# Substitutions in a minibinder against Mesoterricola thioredoxin

The binder covered a largely nonpolar surface of thioredoxin from Mesoterricola: the tryptophan beside the active-site cysteines, a short alanine-rich helix, and a neighbouring loop with exposed leucines and backbone groups. The binder was a 92-residue helical protein that met this surface with its first and second helices.

Target sequence: MSTPFPAVDDATFREAVASGTTLVDVWAPWCGACRTLGATLQQLAPALDPALKVVQLDSEANPATAAALGVLALPTLLLFRDGALVGRRVGALGRQGILAFVAGD

Starting binder sequence: GLSAEEAEIEIRRNAIRVSNELREARIRLGLSPEDFQELWERYVEDAEKLRAELRRSGRASPATIRREFERLRRRMERAGRRRARRARRRRQ

Predicted starting complex, target first:
Amino acid sequence: MSTPFPAVDDATFREAVASGTTLVDVWAPWCGACRTLGATLQQLAPALDPALKVVQLDSEANPATAAALGVLALPTLLLFRDGALVGRRVGALGRQGILAFVAGD
Amino acid sequence: GLSAEEAEIEIRRNAIRVSNELREARIRLGLSPEDFQELWERYVEDAEKLRAELRRSGRASPATIRREFERLRRRMERAGRRRARRARRRRQ
């Protein structure tokens, strides 16, 4: 069983995305599609670039950060590079969609 | 009323909840993944328009925000049901 990705919250989000490349999985406990996406991410972890950080943001528990990021729908993936948002993908994604997203396609 | 920050949070919380309700309704509505994707993209666009409208009004209460997003949800579900009926007829 792989280790869950680290969680971020309203207090730690900015530092978590400040350097390097970070994929943010925005989710909520009542969101079934979010759980499916999270499971797919866990299965993909060995195939992802080891330099890619993956973190999870519970939008129900952290509504201020979700609002600041402009999140309107779940699931949402965000890609940050050195603190700058460089990609956003709204909706469910399968394996290939996630790989394309993190690659910048 | 709500401060600008409070309103933004409340609006996005409602938008997020409705997005999930629509996704969970896909099976009940009988939509193919492709037809649902089109409905979903329309919802995201319309939710952003509603957000802008609610922010411009300056007087949106939590109850008003909830009510407007419920109206949007119902509109999207009606559009989804119509799309599903059309798709079913094409198969017959």
């Amino acid at each position: 069983m792989s280790t869950p990705f680290p969680a971020v919250d309203d207090a730690t989000f900015r530092e978590a995305v400040a350097s390097g490349t970070t994929l943010v999985d925005v989710w909520a406990p009542w969101c079934g599609a979010c759980r499916t996406l999270g499971a797919t991410l866990q299965q993909l972890a060995p195939a992802l670039d080891p330099a890619l950080k993956v973190v999870q943001l519970d939008s129900e528990a952290n509504p201020a950060t979700a609002a600041a990021l402009g999140v309107l729908a779940l699931p949402t993936l965000l890609l940050f590079r050195d603190g700058a948002l460089v990609g956003r993908r709204v909706g469910a994604l399968g394996r290939q969609g996630i790989l394309a997203f993190v690659a910048g396609d | 009323g709500l401060s600008a920050e409070e309103a933004e949070i409340e609006i996005r919380r409602n938008a997020i909840r409705v997005s999930n309700e629509l996704r969970e309704a896909r099976i009940r509505l009988g939509l193919s993944p492709e037809d649902f994707q089109e409905l979903w993209e329309r919802y995201v666009e319309d939710a952003e328009k509603l957000r802008a409208e609610l922010r411009r009004s300056g007087r949106a209460s939590p109850a008003t925000i909830r009510r407007e997003f419920e109206r949007l949800r119902r509109r999207m579900e009606r559009a989804g049901r119509r799309r599903a009926r059309r798709a079913r007829r094409r198969r017959q």

Every structure here, and every gain, loss or lack of change in binding, was computed rather than measured. Each variant was built on and compared with the template, the best design up to that point. Substitutions always refer to the binder.

## R13I, N20F and R23I

The binder bearing R13I, N20F and R23I was predicted to engage the target less tightly than the starting design. In the template, these helix 1 residues lay against the target: Arg13 on Pro63, Asn20 on Trp30 and Arg23 on Ala33. The variant could not be placed reliably, so its contacts were unknown. Making this face greasier had not been enough, although no single substitution could be blamed.

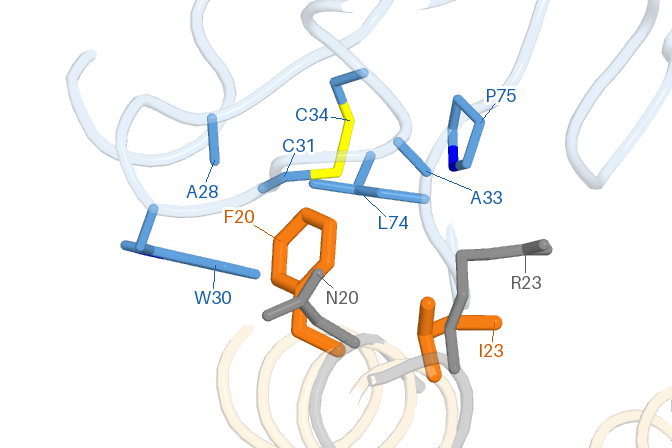
N20F and R23I laid onto the template's pose near the target's Trp30 and Ala33, with old side chains gray, new ones orange and target residues blue. Dashes in these pictures mark polar contacts in a single prediction; the discussion ignores those that don't recur across predictions.

## A15V, S19W and W40R

What A15V, S19W and W40R did was reduce predicted binding. The binder's Ala15 had touched the target's Leu72, while Ser19 had met Ala73 and hydrogen-bonded to the backbone of Leu74. From helix 2, Trp40 had covered the target's Ala73, Leu74 and Val90. No dependable pose emerged. Crowding at positions 15 and 19, or a charge facing nonpolar residues at 40, could have been responsible.

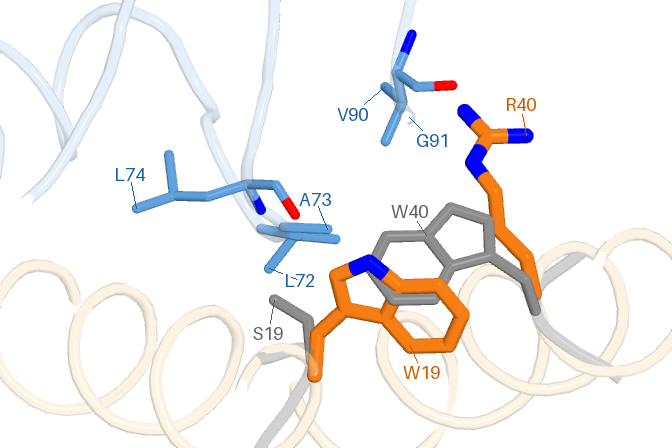
W40R and S19W laid onto the template's pose beside the target's Ala73, Leu74 and Val90.

## N20F

Where N20F was made alone, modelled affinity slipped. The binder's Asn20 had rested on the target's Trp30, and with phenylalanine there the complex had no convincing arrangement. Aromatic rings often pair well, but this spot may have lacked room for another. This substitution could have accounted for the first variant's loss by itself.

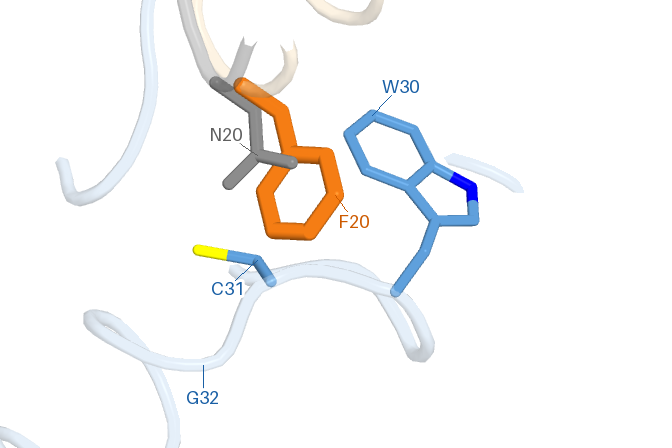
N20F beside the target's Trp30, Cys31 and Gly32.

## R12M

The binder bearing R12M was predicted to engage the target far more tightly than the template. Arg12, in helix 1, had hydrogen-bonded to the backbone of the target's Ala67 and Gly70 and lain against those residues and Leu72. Met12 instead settled against Pro63, Ala66, Ala67 and Val71. A flexible, uncharged side chain probably suited this nonpolar patch, where arginine's charge would be costly to shield from water.

Elsewhere, the binder's Ile16 traded the target's Val71 for Ala73, and Arg51 reached Leu72. Ser19 lost its hydrogen bond and Trp40 left the target's Val90. R12M was carried forward into the template.

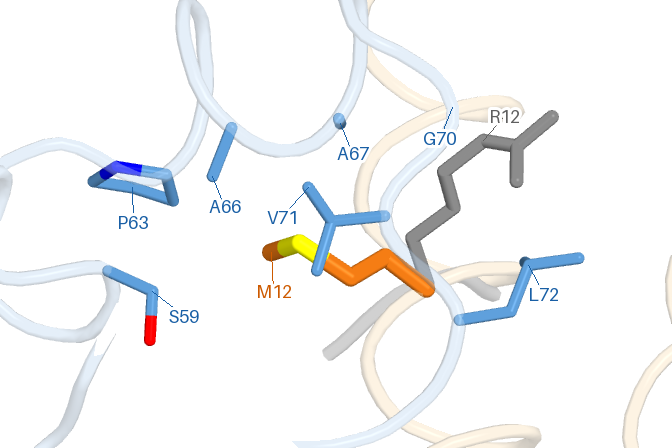
R12M among the target's Pro63, Ala66, Ala67, Gly70 and Val71.

## S61T

What S61T did, basically, was leave predicted binding as it was. The position lay in a binder loop, and neither serine nor threonine made lasting contact with the target, so the added methyl group had no evident role. The template was kept.

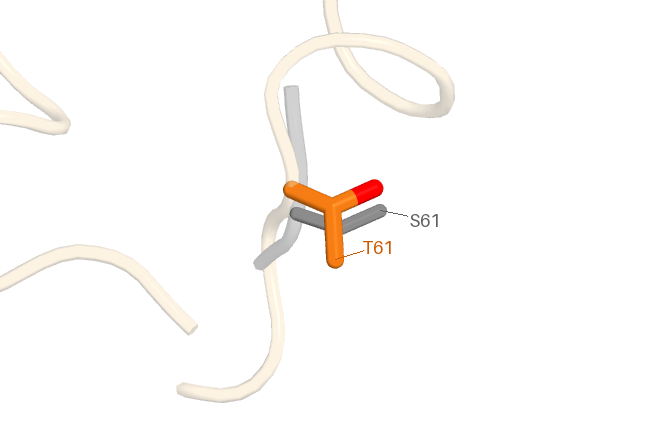
S61T, with no target residue close enough to be drawn.

## M12R, S19N and N20A

Where M12R, S19N and N20A were made, computed affinity fell sharply. The substitutions removed Met12 from the target's nonpolar patch, enlarged Ser19, which had only grazed Leu72 and Ala73, and shortened Asn20 beside Trp30. No reliable pose remained. Undoing R12M probably contributed, but the starting design had formed an interface with Arg12, so the other changes may also have mattered.

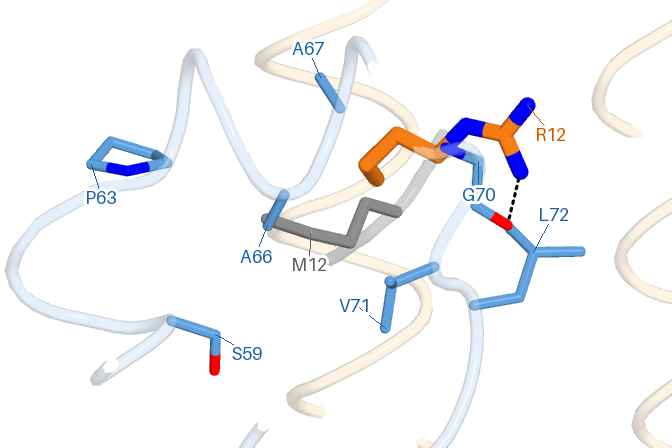
M12R near the target's Pro63, Ala66, Ala67 and Val71.

## E8A, N20T and V44A

The binder bearing E8A, N20T and V44A was expected to hold the target much less tightly than the template. In helix 1, Ala8 only brushed the target's Ala67, where Glu8 had packed, while Thr20 still met Trp30. In helix 2, Ala44 lost the contact Val44 had made with the target's Val90, although Trp40 now reached that residue. Shorter side chains plausibly left the interface less well filled, but their separate effects were unknown.

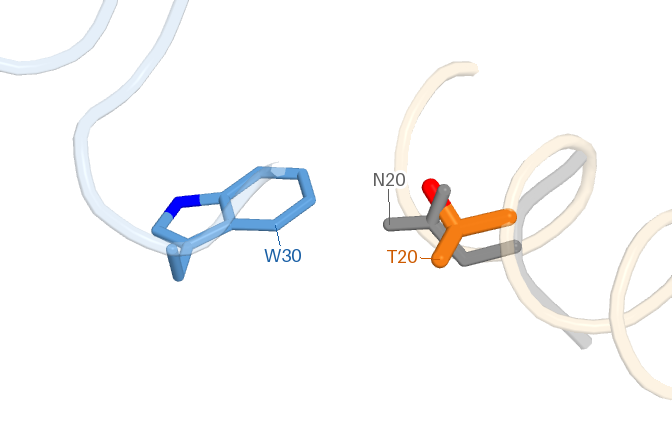
N20T beside the target's Trp30.

## I9W

What I9W did was greatly reduce predicted binding. The binder's Ile9 had sat against Pro63 and Ala64 on the target's short helix. Trp9 kept only Pro63, and the binder's Met12 lost Val71. The larger side chain thus reached less of the target, suggesting that a rigid indole fitted this spot poorly.

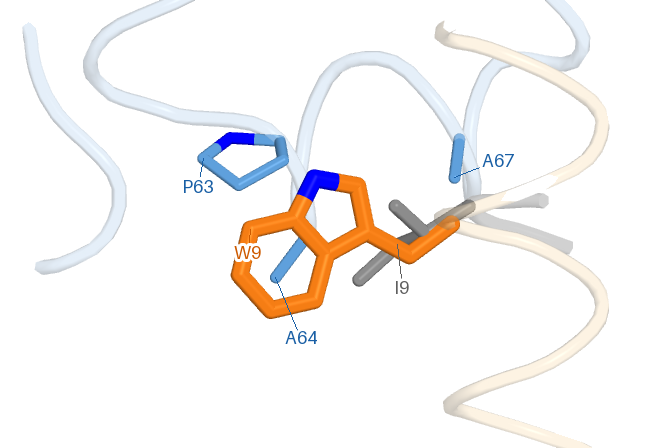
I9W near the target's Pro63, Ala64 and Ala67.

## R51V

Where R51V was made, modelled affinity dropped steeply. Valine in helix 2 still touched the target's Leu72, as arginine had, but the binder's Glu48 lost Leu72 and Met12 lost Val71. A new hydrogen bond from the binder's Arg23 to the target's Leu74 backbone did not compensate. Arginine's reach may have supported the surrounding packing, and valine is less comfortable in a helix, though the contacts explained the size of the loss only partly.

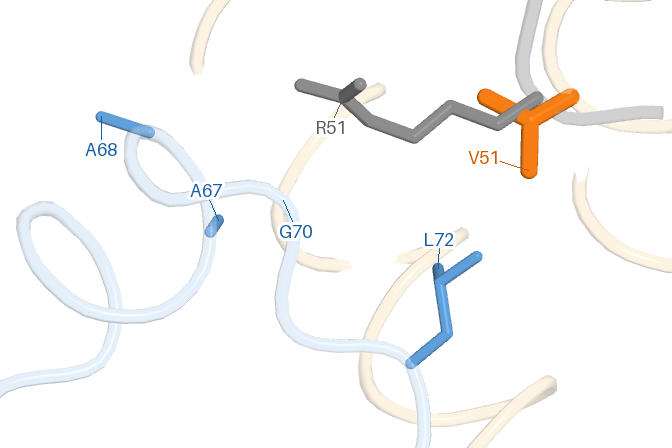
R51V near the target's Gly70 and Leu72.

## S19E

The binder bearing S19E was predicted to engage the target about as tightly as the template. Glu19 packed against the target's Ala73, which serine had only skimmed. The binder's Ile9 gained Ala67 and Trp40 gained Val90, but Ile16 and Trp40 both left Ala73, and Ile16 lost its backbone hydrogen bond to Leu72. Gains and losses apparently cancelled, and Ser19 stayed.

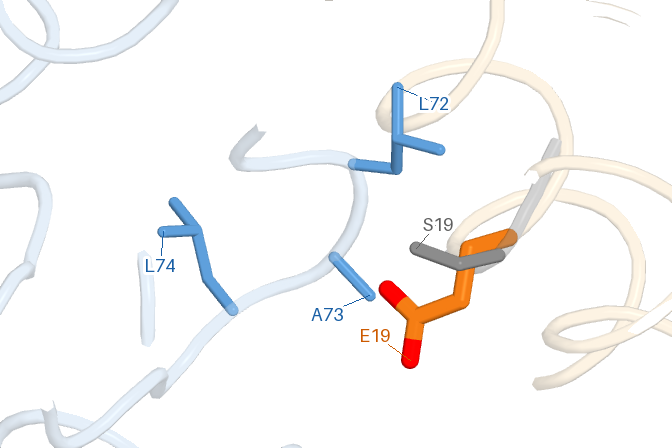
S19E beside the target's Leu72, Ala73 and Leu74.

## E8D

What E8D did was leave computed binding essentially unchanged. The shorter acid still lay against the target's Ala67, and the binder's Arg51 gained a hydrogen bond to that residue's backbone. An extra hydrogen bond need not help, since it often just replaces one to water. The template kept Glu8.

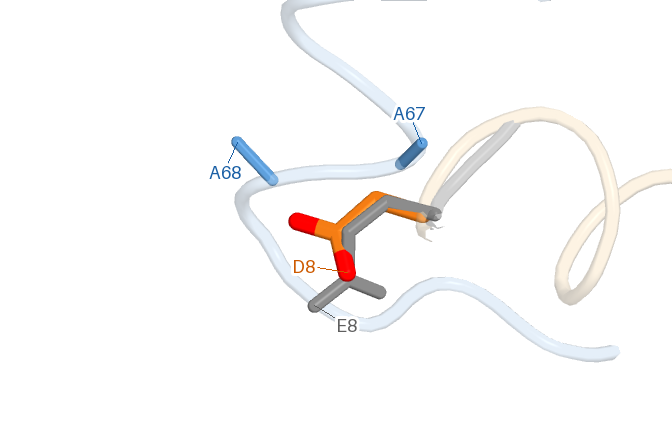
E8D beside the target's Ala67 and Ala68.

## A15S, R23Y and E70R

Where A15S, R23Y and E70R were made, predicted affinity climbed. Ser15 kept alanine's contact with the target's Leu72 and added a hydrogen bond to its backbone. Tyr23 rested on the target's Ala33, whereas Arg23 had only brushed Leu74. Binder position 70, in helix 3, had no stable contact before or after.

The binder's Arg17 also gained contact with the target's Trp30 and a salt bridge with Glu60, while Ile16 regained Val71 but lost its backbone bond to Leu72. A small hydroxyl beside exposed backbone and a ring over a nonpolar residue were both plausible benefits, but neither was isolated. All three substitutions entered the template.

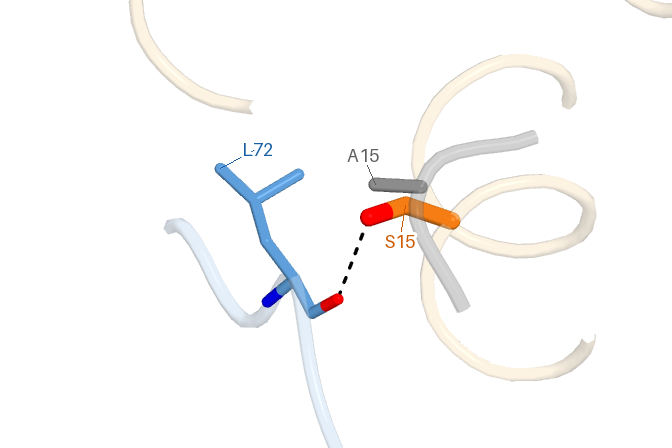
A15S beside the target's Leu72.

## M12V, I16L and E41D

The binder bearing M12V, I16L and E41D was predicted to engage the target less tightly than the new template. Val12 retained the target's Ala66 and Ala67 but fell short of Pro63. Leu16 touched the same residues as isoleucine, and position 41 in helix 2 stayed clear of the target. The binder's Arg51 gained a hydrogen bond to the Ala67 backbone. Shorter reach at position 12 was a likely cause, though leucine's different shape could also have counted.

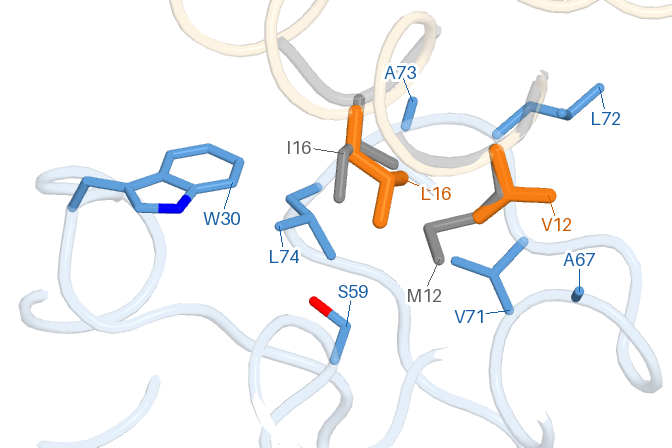
I16L and M12V near the target's Trp30, Ala67, Val71 and Leu74.

## Y43F

What Y43F did was leave modelled binding about where it had been. Tyr43 in helix 2 had just grazed the target's Leu72, and phenylalanine grazed Leu72 and Ala73. The hydroxyl seemed to contribute little at this marginal position, and the template was unchanged.

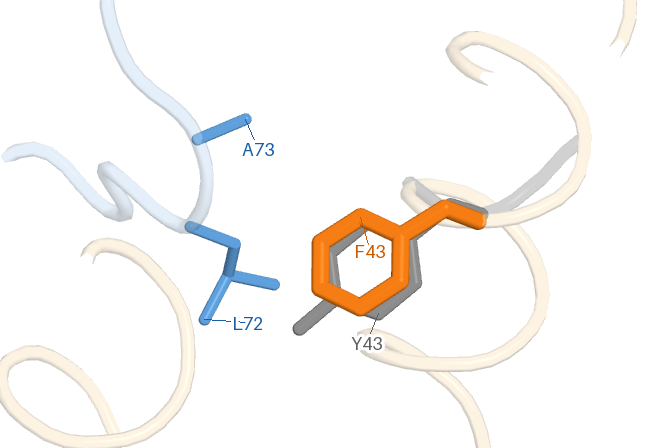
Y43F near the target's Leu72 and Ala73.

## E8Q, I16K and Y23R

Where E8Q, I16K and Y23R were made, expected affinity fell heavily, and no trustworthy pose was found. The binder's Glu8 had by now only a slight contact with the target's Ala67, and Tyr23 had covered Ala33. Ile16, however, had sat amid the target's Trp30, Val71, Leu72, Ala73 and Leu74. A charge in that nonpolar cluster was the likeliest problem, though it was not tested alone.

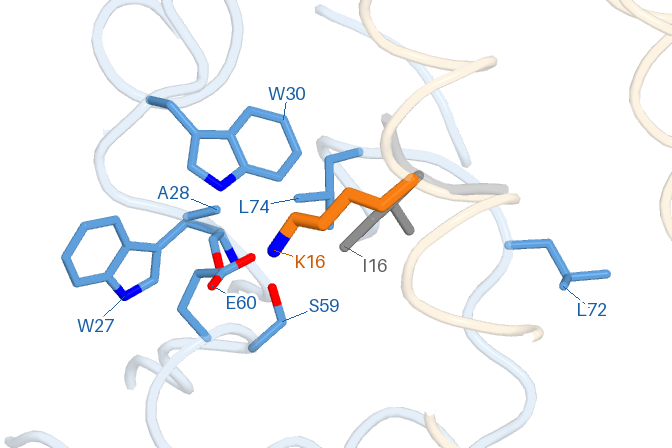
I16K laid onto the template's pose near the target's Trp30, Leu72 and Leu74.

## I16R, E24Q and V44M

The binder bearing I16R, E24Q and V44M was predicted to engage the target far less tightly than the template. It too could not be positioned with confidence. The binder's Glu24 had made no persistent contact, and Val44 had met the target's Val90. The loss again fitted the idea that position 16 disfavored a long, charged side chain, although Met44 may have added crowding.

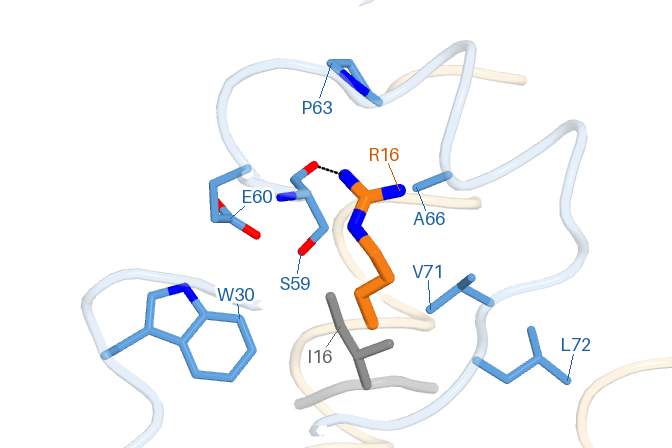
I16R near the target's Trp30, Glu60, Val71 and Leu72.

## I16V, E48Q and K49R

What I16V, E48Q and K49R did together was leave predicted binding much as it was. Val16 kept all of isoleucine's target partners, consistent with a site suited to branched nonpolar residues. In helix 2, Gln48 lay on the target's Leu72 as glutamate had, and position 49 remained out of contact. None was carried forward.

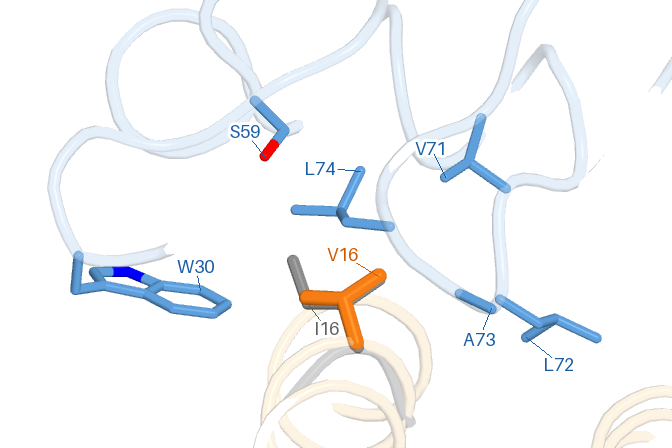
I16V among the target's Trp30, Val71, Leu72, Ala73 and Leu74.

## S15W, A47F and R51F

Where S15W, A47F and R51F were made, computed affinity slumped, leaving no credible pose. The binder's Ser15, Ala47 and Arg51 had all pressed against the target's Leu72. Large rings converging on one leucine probably overfilled the space, and tryptophan also removed the hydroxyl at position 15. Their individual shares were unknown.

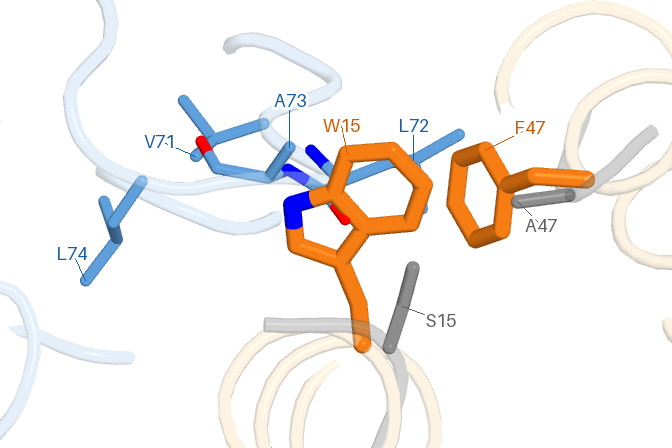
S15W and A47F laid onto the template's pose around the target's Leu72.

## The final design

The best design carried R12M, A15S, R23Y and E70R. It was predicted to bind far better than the starting design, with a confidently modelled interface.

Final binder sequence: GLSAEEAEIEIMRNSIRVSNELYEARIRLGLSPEDFQELWERYVEDAEKLRAELRRSGRASPATIRREFRRLRRRMERAGRRRARRARRRRQ

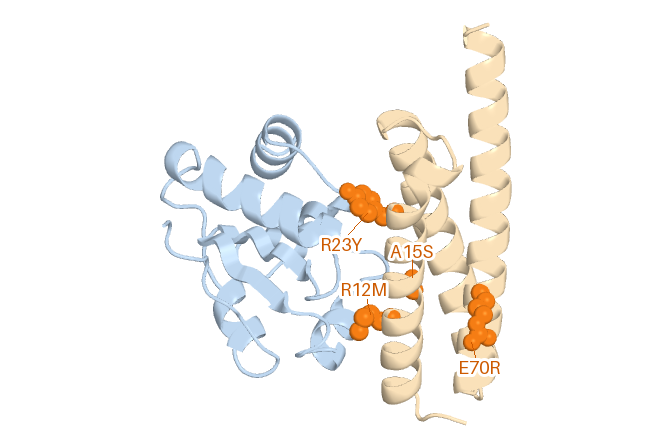
The final complex, with the target pale blue, the binder pale orange and side chains that differ from the start as orange spheres.

## What this target wanted from a binder

The predictions favored well-fitted nonpolar side chains along binder helix 1: isoleucine at 9 against the target's Pro63 and Ala64, methionine at 12 across Pro63, Ala66 and Ala67, and isoleucine or valine at 16 between Trp30 and the loop from Val71 to Leu74. Methionine at 12 was the clearest single gain.

Around these, the best model used small serines at 15 and 19 to bond to the target's loop backbone, Asn20 against Trp30, Arg17 paired with Glu60, and Tyr23 over Ala33. From binder helix 2, Ala47, Glu48 and Arg51 surrounded the target's Leu72, Trp40 covered Leu74, Pro75 and Gly91, and Val44 and Gln37 met Val90.

The predictions argued against tryptophan at 9, phenylalanine at 20, arginine at 12 and valine at 51. Less directly, from combined substitutions, they disfavored positive charge at 16 and bulky rings crowded around the target's Leu72. Conservative changes at binder positions 8, 43 and 61 made little modelled difference.